# Reviewing a minibinder against a Hymenobacter T9SS type A sorting domain-containing protein

A loop proline, touched by two strands of the starting binder, marks this site on the target, a T9SS type A sorting domain-containing protein from Hymenobacter.

Target sequence: MALARFAAALTPAGVHMTWATATEKNNDRFEVQRSADGQSFQTIGTVKGNGNSSSLREYAFVDGRPFAGQSYYRLRQVDSDGTSAFSPVAAVHARAAGAAFPNPTADAVLLPATLGPAHYRVLNAVGQTLLSGKATGNDRLDLTTLRKGVYFLELTDAAGRTTQRLVRE

Starting binder, 81 residues: DYHFAVAFPKEDLPEFKKLAEKHGLPLSKEKPVIKFWRFNGKKYVTVTYRIREEDENAEKLIENAQRLIEDFAKFVRRKYQ

The predicted pose of the binder on its target:
């Protein structure tokens, strides 16, 4: 298999990966892989190959839930016999996830769609942790157990830690 | 910061440089990180741009990056038609 191009860039829809092959031989699939540190990669999707091909084939994949901050993408090309090879690694920087909303809220906040796997803490004004757990984009955090007041949402992921002031009203 | 990366066979670097200049991302000014690779016995290059968010031209450079990627894809289509 001969790779003709591979690109990765942040778009409004997420990290948009595009690639093309000049030739394919026994190409079963591409595994799209993502890493926070450039060392440990996880498969986040698969794209079917064209088996044997002597003409240009174009492919795309969108990571709709990229890590905030620096992330690394590659393809694992897998042949029909199970042998594999890796593409070059593409580094992409996504802006930090947007704010959780609504804020103020009467009951809950929705985490931004662009938030990757994270740990959250909800803290009161003196730094006491009241809620905690794992979270990712589009998750709903229920705040109805909290009294009306000011809180701080702390999100920690592979790229770092962010804090947002929340108002429970 | 905004990053984007494009990888392609080393033989196509001159055309990538031409298109990068056309789209306001000349390698000489932007000084992207360039890495060389072998993949299935062929030499490849990865070009990674870093666009600082505080740069007053950042939004325009990001738009230009999208056009550069698309024009390079058009070049590849012509090369292998």
């Amino acid at each position: 298999m001969a790779l003709a191009r591979f690109a990765a860039a942040l778009t409004p829809a997420g990290v948009h990966m595009t690639w093309a092959t000049a030739t394919e031989k026994n190409n079963d699939r591409f595994e799209v892989q993502r890493s926070a540190d450039g060392q440990s990669f996880q498969t986040i999707g698969t794209v079917k190959g064209n088996g044997n091909s002597s003409s240009l084939r174009e492919y795309a994949f969108v990571d709709g839930r990229p890590f905030a901050g620096q992330s690394y993408y590659r393809l694992r090309q897998v042949d029909s016999d199970g042998t594999s090879a890796f593409s070059p690694v593409a580094a992409v920087h996504a802006r930090a996830a947007g704010a959780a909303f609504p804020n103020p809220t009467a009951d809950a906040v929705l985490l931004p769609a662009t938030l990757g796997p994270a740990h959250y803490r909800v803290l009161n004004a003196v730094g006491q942790t009241l809620l905690s757990g794992k979270a990712t984009g589009n998750d709903r955090l229920d705040l109805t157990t909290l009294r009306k007041g000011v809180y701080f949402l702390e999100l920690t992921d592979a790229a770092g830690r962010t804090t947002q002031r929340l108002v429970r009203e | 910061d905004y990053h984007f990366a494009v990888a392609f066979p080393k033989e196509d670097l001159p055309e990538f440089k031409k298109l990068a200049e056309k789209h306001g991302l000349p390698l000489s000014k932007e000084k992207p990180v360039i890495k060389f690779w072998r993949f299935n016995g062929k030499k490849y290059v990865t070009v990674t741009y870093r666009i600082r968010e505080e740069d007053e031209n950042a939004e325009k450079l990001i738009e230009n990056a999208q056009r550069l990627i698309e024009d390079f894809a058009k070049f590849v289509r012509r090369k292998y038609q």

The binder's first strand pairs with the backbone of target Phe6 and Ala8, its second strand covers target Pro88, and its second helix lies over target Arg5. All structures and binding outcomes here come from computation, not experiment. Each trial edits the parent sequence, the best binder so far.

## 1. Position 5

Changing alanine 5 to lysine is predicted to weaken binding greatly. This first-strand residue keeps its backbone bond to target Ala8 and reaches target Ala91, but binder Tyr2, His3 and Val6 lose contacts. A long, charged chain probably fits poorly among the target's alanines.

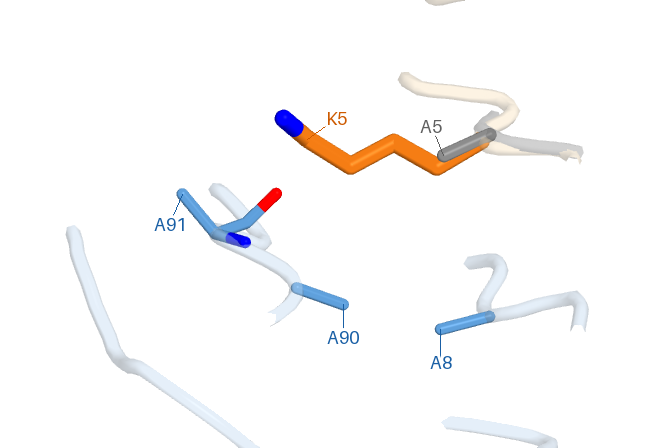
Alanine 5 to lysine near target Ala8, Ala90 and Ala91, with the old binder overlaid on the new pose (old side chain gray, new orange, target blue). Dashes in these pictures mark polar contacts in a single prediction; the text follows the consensus of the predictions, so the two can differ.

## 2. Positions 3 and 9

With histidine 3 to isoleucine and proline 9 to tyrosine, predicted binding is sharply reduced. Both first-strand replacements touch more of the target, but the hydrogen bond to target Gln70 disappears, and binder Ala7, Tyr44 and Val76 lose contacts. Neither edit can be blamed alone.

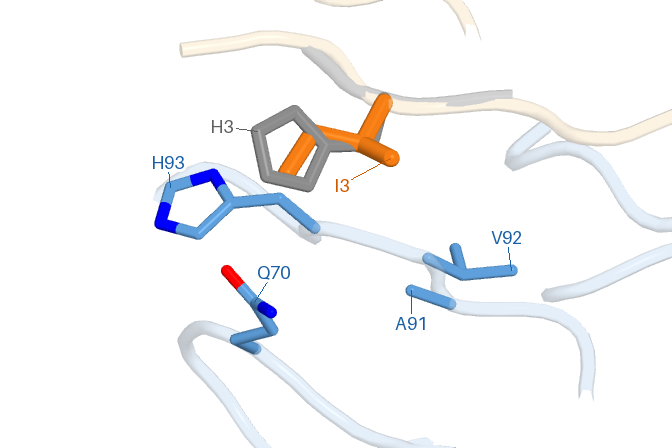
Histidine 3 to isoleucine beside target Gln70, Val92 and His93.

## 3. Positions 1, 72, 73 and 77

Aspartate 1 to arginine, phenylalanine 72 to tyrosine, alanine 73 to valine and arginine 77 to glutamate are expected to give a far weaker binder. The complex cannot be modelled reliably. In the parent sequence, the edited helix residues sit around target Arg5, and Arg77 forms a salt bridge with target Glu58, so charge reversal may contribute.

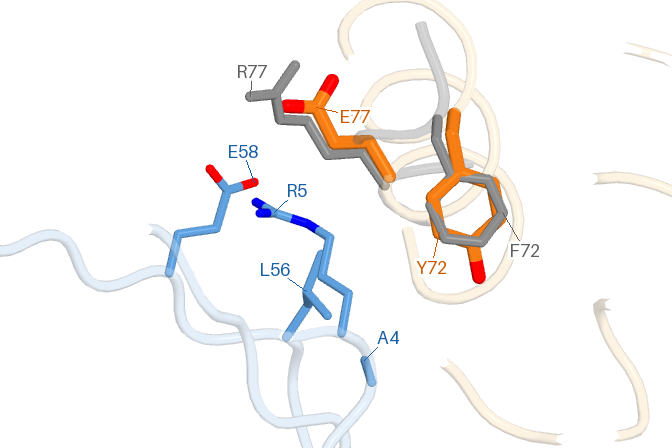
Arginine 77 to glutamate and phenylalanine 72 to tyrosine, with target Arg5, Leu56 and Glu58.

## 4. Position 76

The modelled interface deteriorates on changing valine 76 to glutamate. This helix residue gains a salt bridge with target Arg5 but leaves target Leu56, while binder Ala73 loses its contact with that arginine. Nonpolar contact seems worth more here than a charge pair.

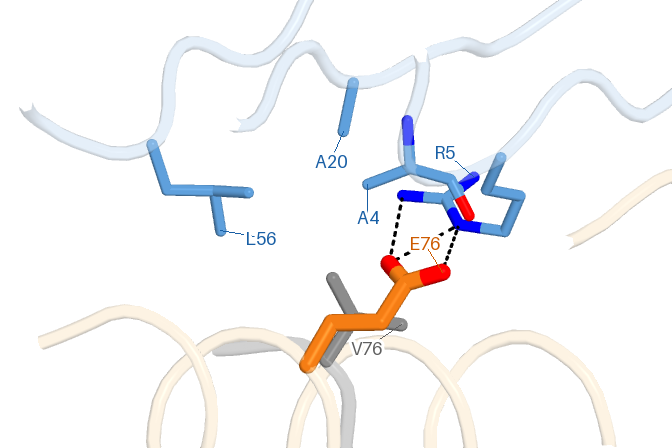
Valine 76 to glutamate near target Arg5 and Leu56.

## 5. Position 7

Changing alanine 7 to leucine is predicted to strengthen binding. The residue keeps its backbone bond to target Phe6 and its contact with target Pro88, and now reaches target Leu3, plausibly filling nonpolar space. The edit is carried forward.

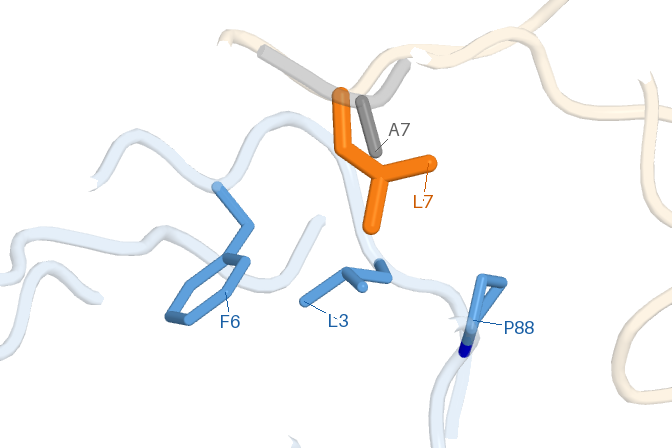
Alanine 7 to leucine among target Leu3, Phe6 and Pro88.

## 6. Positions 7, 28, 37 and 39

After leucine 7 to serine, serine 28 to glutamate, tryptophan 37 to glutamate and phenylalanine 39 to leucine, the design is predicted to bind more tightly. Binder Ser7, Glu37 and Leu39 cover less surface, though all still meet target Pro88, and binder Glu28 makes no lasting contact. Hydrogen bonds to target His93 and Gln70 appear as those to target Leu10 and Met1 go. The contacts do not clearly explain the gain. All four edits enter the parent sequence.

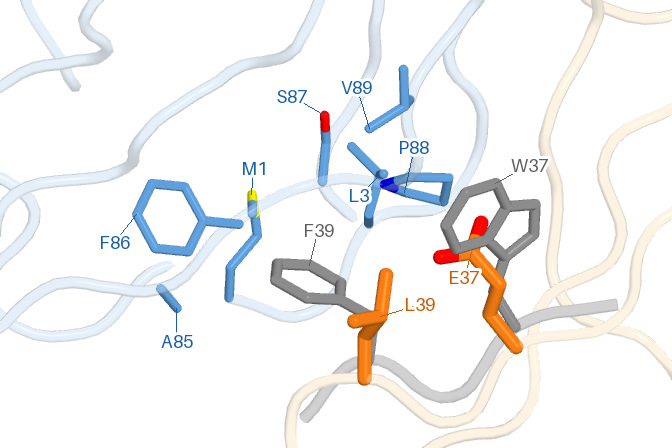
Phenylalanine 39 to leucine and tryptophan 37 to glutamate around target Phe86, Ser87 and Pro88.

## 7. Positions 3 and 5

With histidine 3 to tyrosine and alanine 5 to valine, the modelled interface improves. Binder Tyr3 gives up the bond to target Gln70 but pairs with the backbone of target Leu10, while Val5 adds nonpolar contact with target Ala8. Binder Tyr2 shifts onto target Thr11 and Pro12, and binder Glu54 forms a salt bridge with target Arg95. Longer strand pairing may explain the joint gain, and both edits are kept.

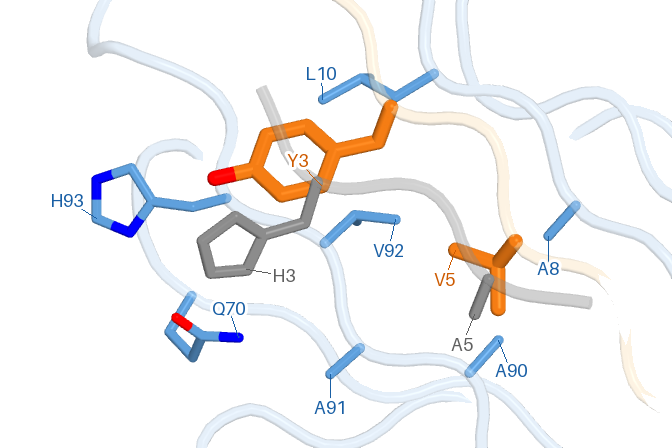
Histidine 3 to tyrosine and alanine 5 to valine beside target Ala8, Leu10 and Val92.

## 8. Position 39

Changing leucine 39 to tryptophan reduces predicted binding. The ring reaches target Met1 and Leu3 and hydrogen-bonds to the backbone of target Phe86. These added contacts do not explain the loss, though accommodating the bulk may carry a cost.

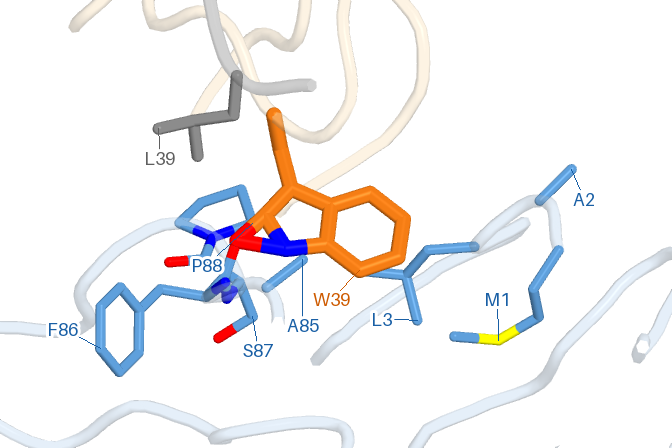
Leucine 39 to tryptophan among target Met1, Leu3, Phe86 and Pro88.

## 9. Position 37

Glutamate 37 to tyrosine leaves predicted binding about the same. The residue still rests against target Pro88 and adds a hydrogen bond to the backbone of target Val89, perhaps merely replacing one to water. Glutamate stays.

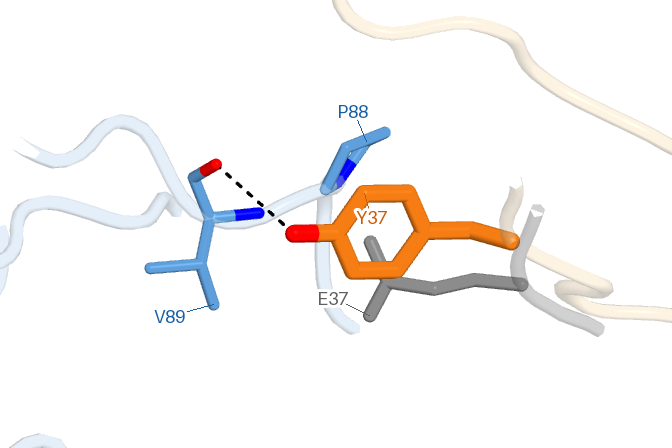
Glutamate 37 to tyrosine beside target Pro88 and Val89.

## 10. Position 9

With proline 9 changed to tryptophan, the design is predicted to bind much more weakly. The residue leaves target Ala4 for target Leu3 and Pro88, while binder Tyr2 and Tyr3 lose contacts at the strand's other end. The large ring may displace the whole strand.

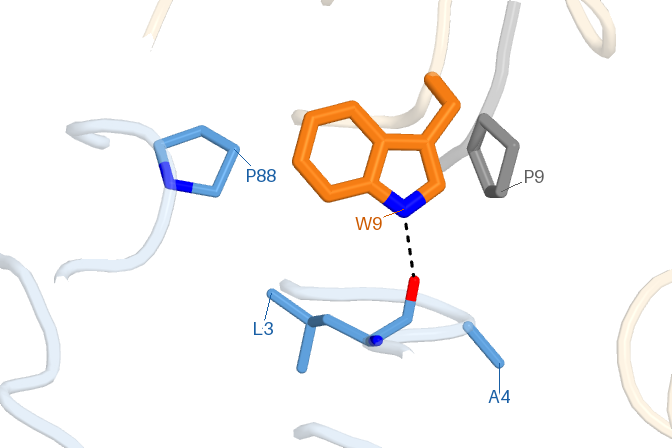
Proline 9 to tryptophan near target Leu3, Ala4 and Pro88.

## 11. Positions 1, 37, 40 and 44

Together, aspartate 1 to phenylalanine, glutamate 37 to aspartate, asparagine 40 to threonine and tyrosine 44 to leucine are predicted to weaken binding severely. In the binder, Phe1 only grazes the target, Asp37 loses target Pro88, Leu44 loses target Leu3, and Thr40 bonds to target Met1 instead of Phe86. The salt bridge to target Arg95 also goes, leaving several possible causes.

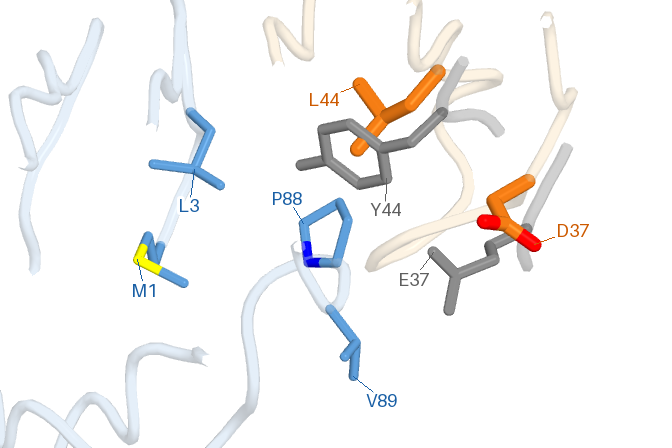
Tyrosine 44 to leucine and glutamate 37 to aspartate, with target Leu3 and Pro88.

## 12. Position 53

Predicted binding is essentially unchanged by glutamate 53 to aspartate. This loop residue goes from brushing target Arg95 to forming a salt bridge with it, possibly too exposed to water to matter. The edit is not kept.

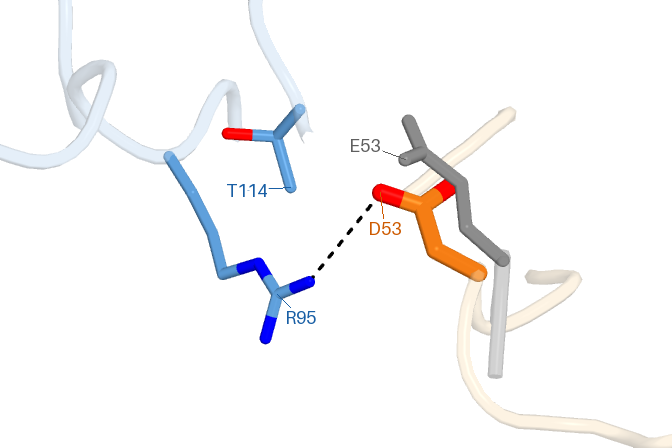
Glutamate 53 to aspartate near target Arg95.

## 13. Positions 3, 5, 42 and 72

With tyrosine 3 to tryptophan, valine 5 to leucine, lysine 42 to valine and phenylalanine 72 to leucine, the modelled interface deteriorates greatly. Backbone pairing survives and binder Val42 meets target Ala2, but Trp3 no longer lies against target Leu10 and Val92, and Leu72 hardly reaches target Arg5. Either loss could contribute.

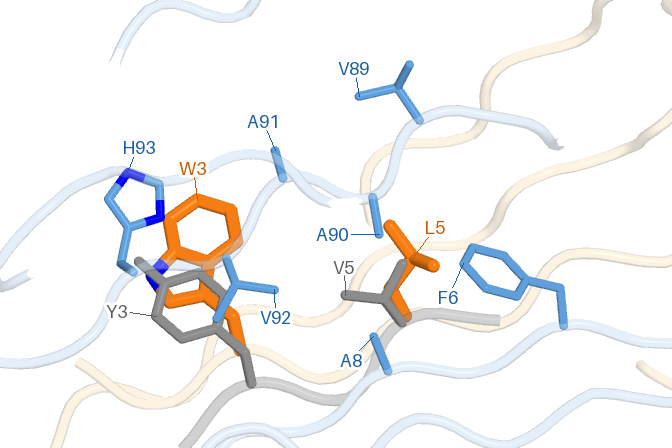
Tyrosine 3 to tryptophan and valine 5 to leucine near target Ala8, Ala90 and His93.

## 14. Position 44

On its own, tyrosine 44 to leucine makes little difference to predicted binding. This third-strand residue keeps target Pro88 and loses target Leu3, so the edit alone does not account for trial 11. The parent sequence retains tyrosine.

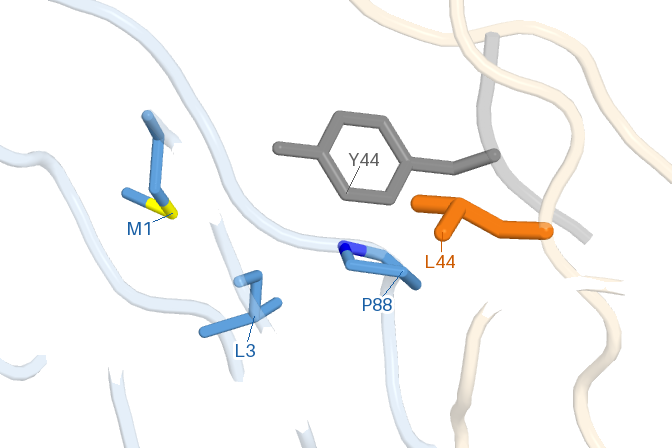
Tyrosine 44 to leucine beside target Leu3 and Pro88.

## 15. Positions 5, 7, 37 and 39

A design combining valine 5 to alanine, serine 7 to alanine, glutamate 37 to glutamine and leucine 39 to methionine is expected to be a much weaker binder. Binder Met39 gains target Phe86, but Gln37 only skims target Pro88 and Ala5 loses nonpolar contact with target Ala8. Binder Tyr3 also loses its backbone bond to target Leu10. Val5 may support that pairing, although no trial isolates this.

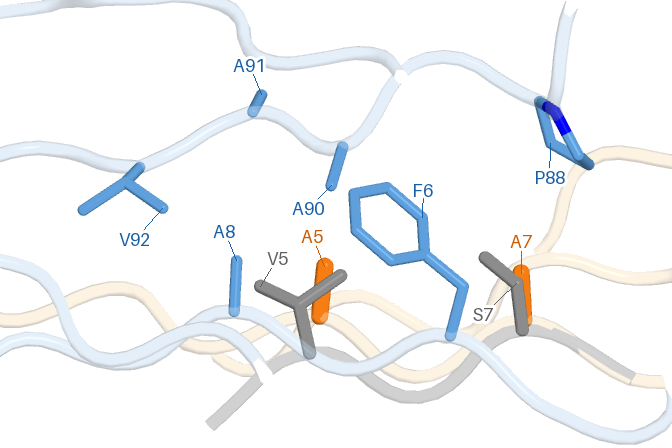
Valine 5 to alanine and serine 7 to alanine, with target Phe6, Ala8 and Pro88.

## 16. Position 37

Changing glutamate 37 to valine leaves predicted binding roughly level. Valine touches target Pro88 just as glutamate does, suggesting that the charge is dispensable. The parent sequence stands.

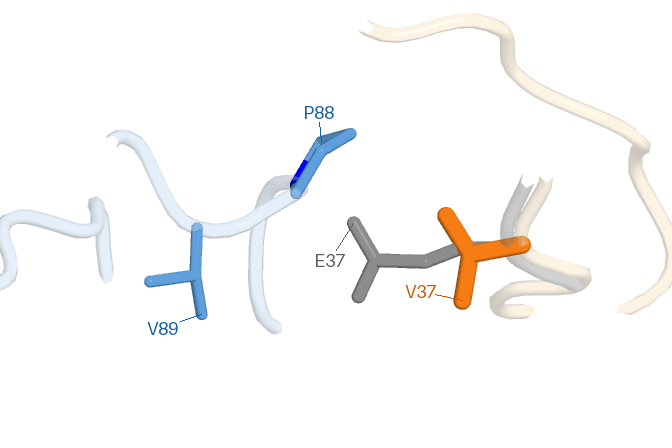
Glutamate 37 to valine beside target Pro88 and Val89.

## 17. Positions 3 and 42

With tyrosine 3 to methionine and lysine 42 to valine, the design is predicted to bind about as tightly as before. Binder Met3 preserves the backbone pairing and the contacts with target Leu10, Val92 and His93, so a ring appears unnecessary. Val42 makes no stable contact, and neither edit is kept.

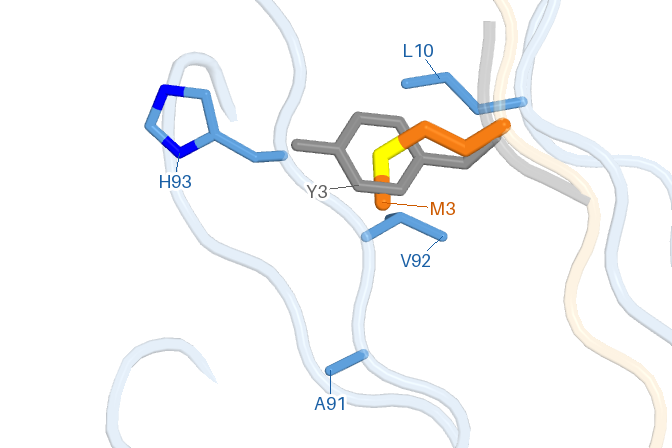
Tyrosine 3 to methionine among target Leu10, Val92 and His93.

## What this target wants from a binder

The best design comes from trial 7 and is predicted to bind far more tightly than the start, with a confidently modelled interface. It carries Tyr3, Val5, Ser7, Glu28, Glu37 and Leu39.

Final sequence: DYYFVVSFPKEDLPEFKKLAEKHGLPLEKEKPVIKFERLNGKKYVTVTYRIREEDENAEKLIENAQRLIEDFAKFVRRKYQ

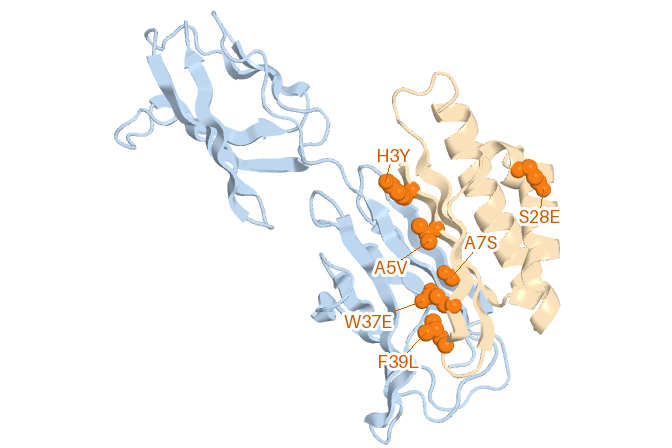
The final complex, with the target pale blue, the binder pale orange and side chains that differ from the start as orange spheres.

The predictions favor a first strand whose positions 3, 5 and 7 pair with target Leu10, Ala8 and Phe6. Tyrosine or methionine suits position 3, valine suits position 5, and proline suits position 9. At position 7, leucine beats alanine, while serine is supported only alongside other edits.

Around target Pro88, they favor leucine over tryptophan at binder position 39, and tolerate glutamate, tyrosine or valine at 37 and tyrosine or leucine at 44. On the helix, they favor keeping nonpolar Val76 against target Leu56 and, judging only from combined edits, Phe72 over target Arg5 and Arg77 beside target Glu58.

The predictions argue against lysine at binder position 5, glutamate at 76 and large rings at 9. An extra hydrogen bond or salt bridge does not by itself improve predicted binding.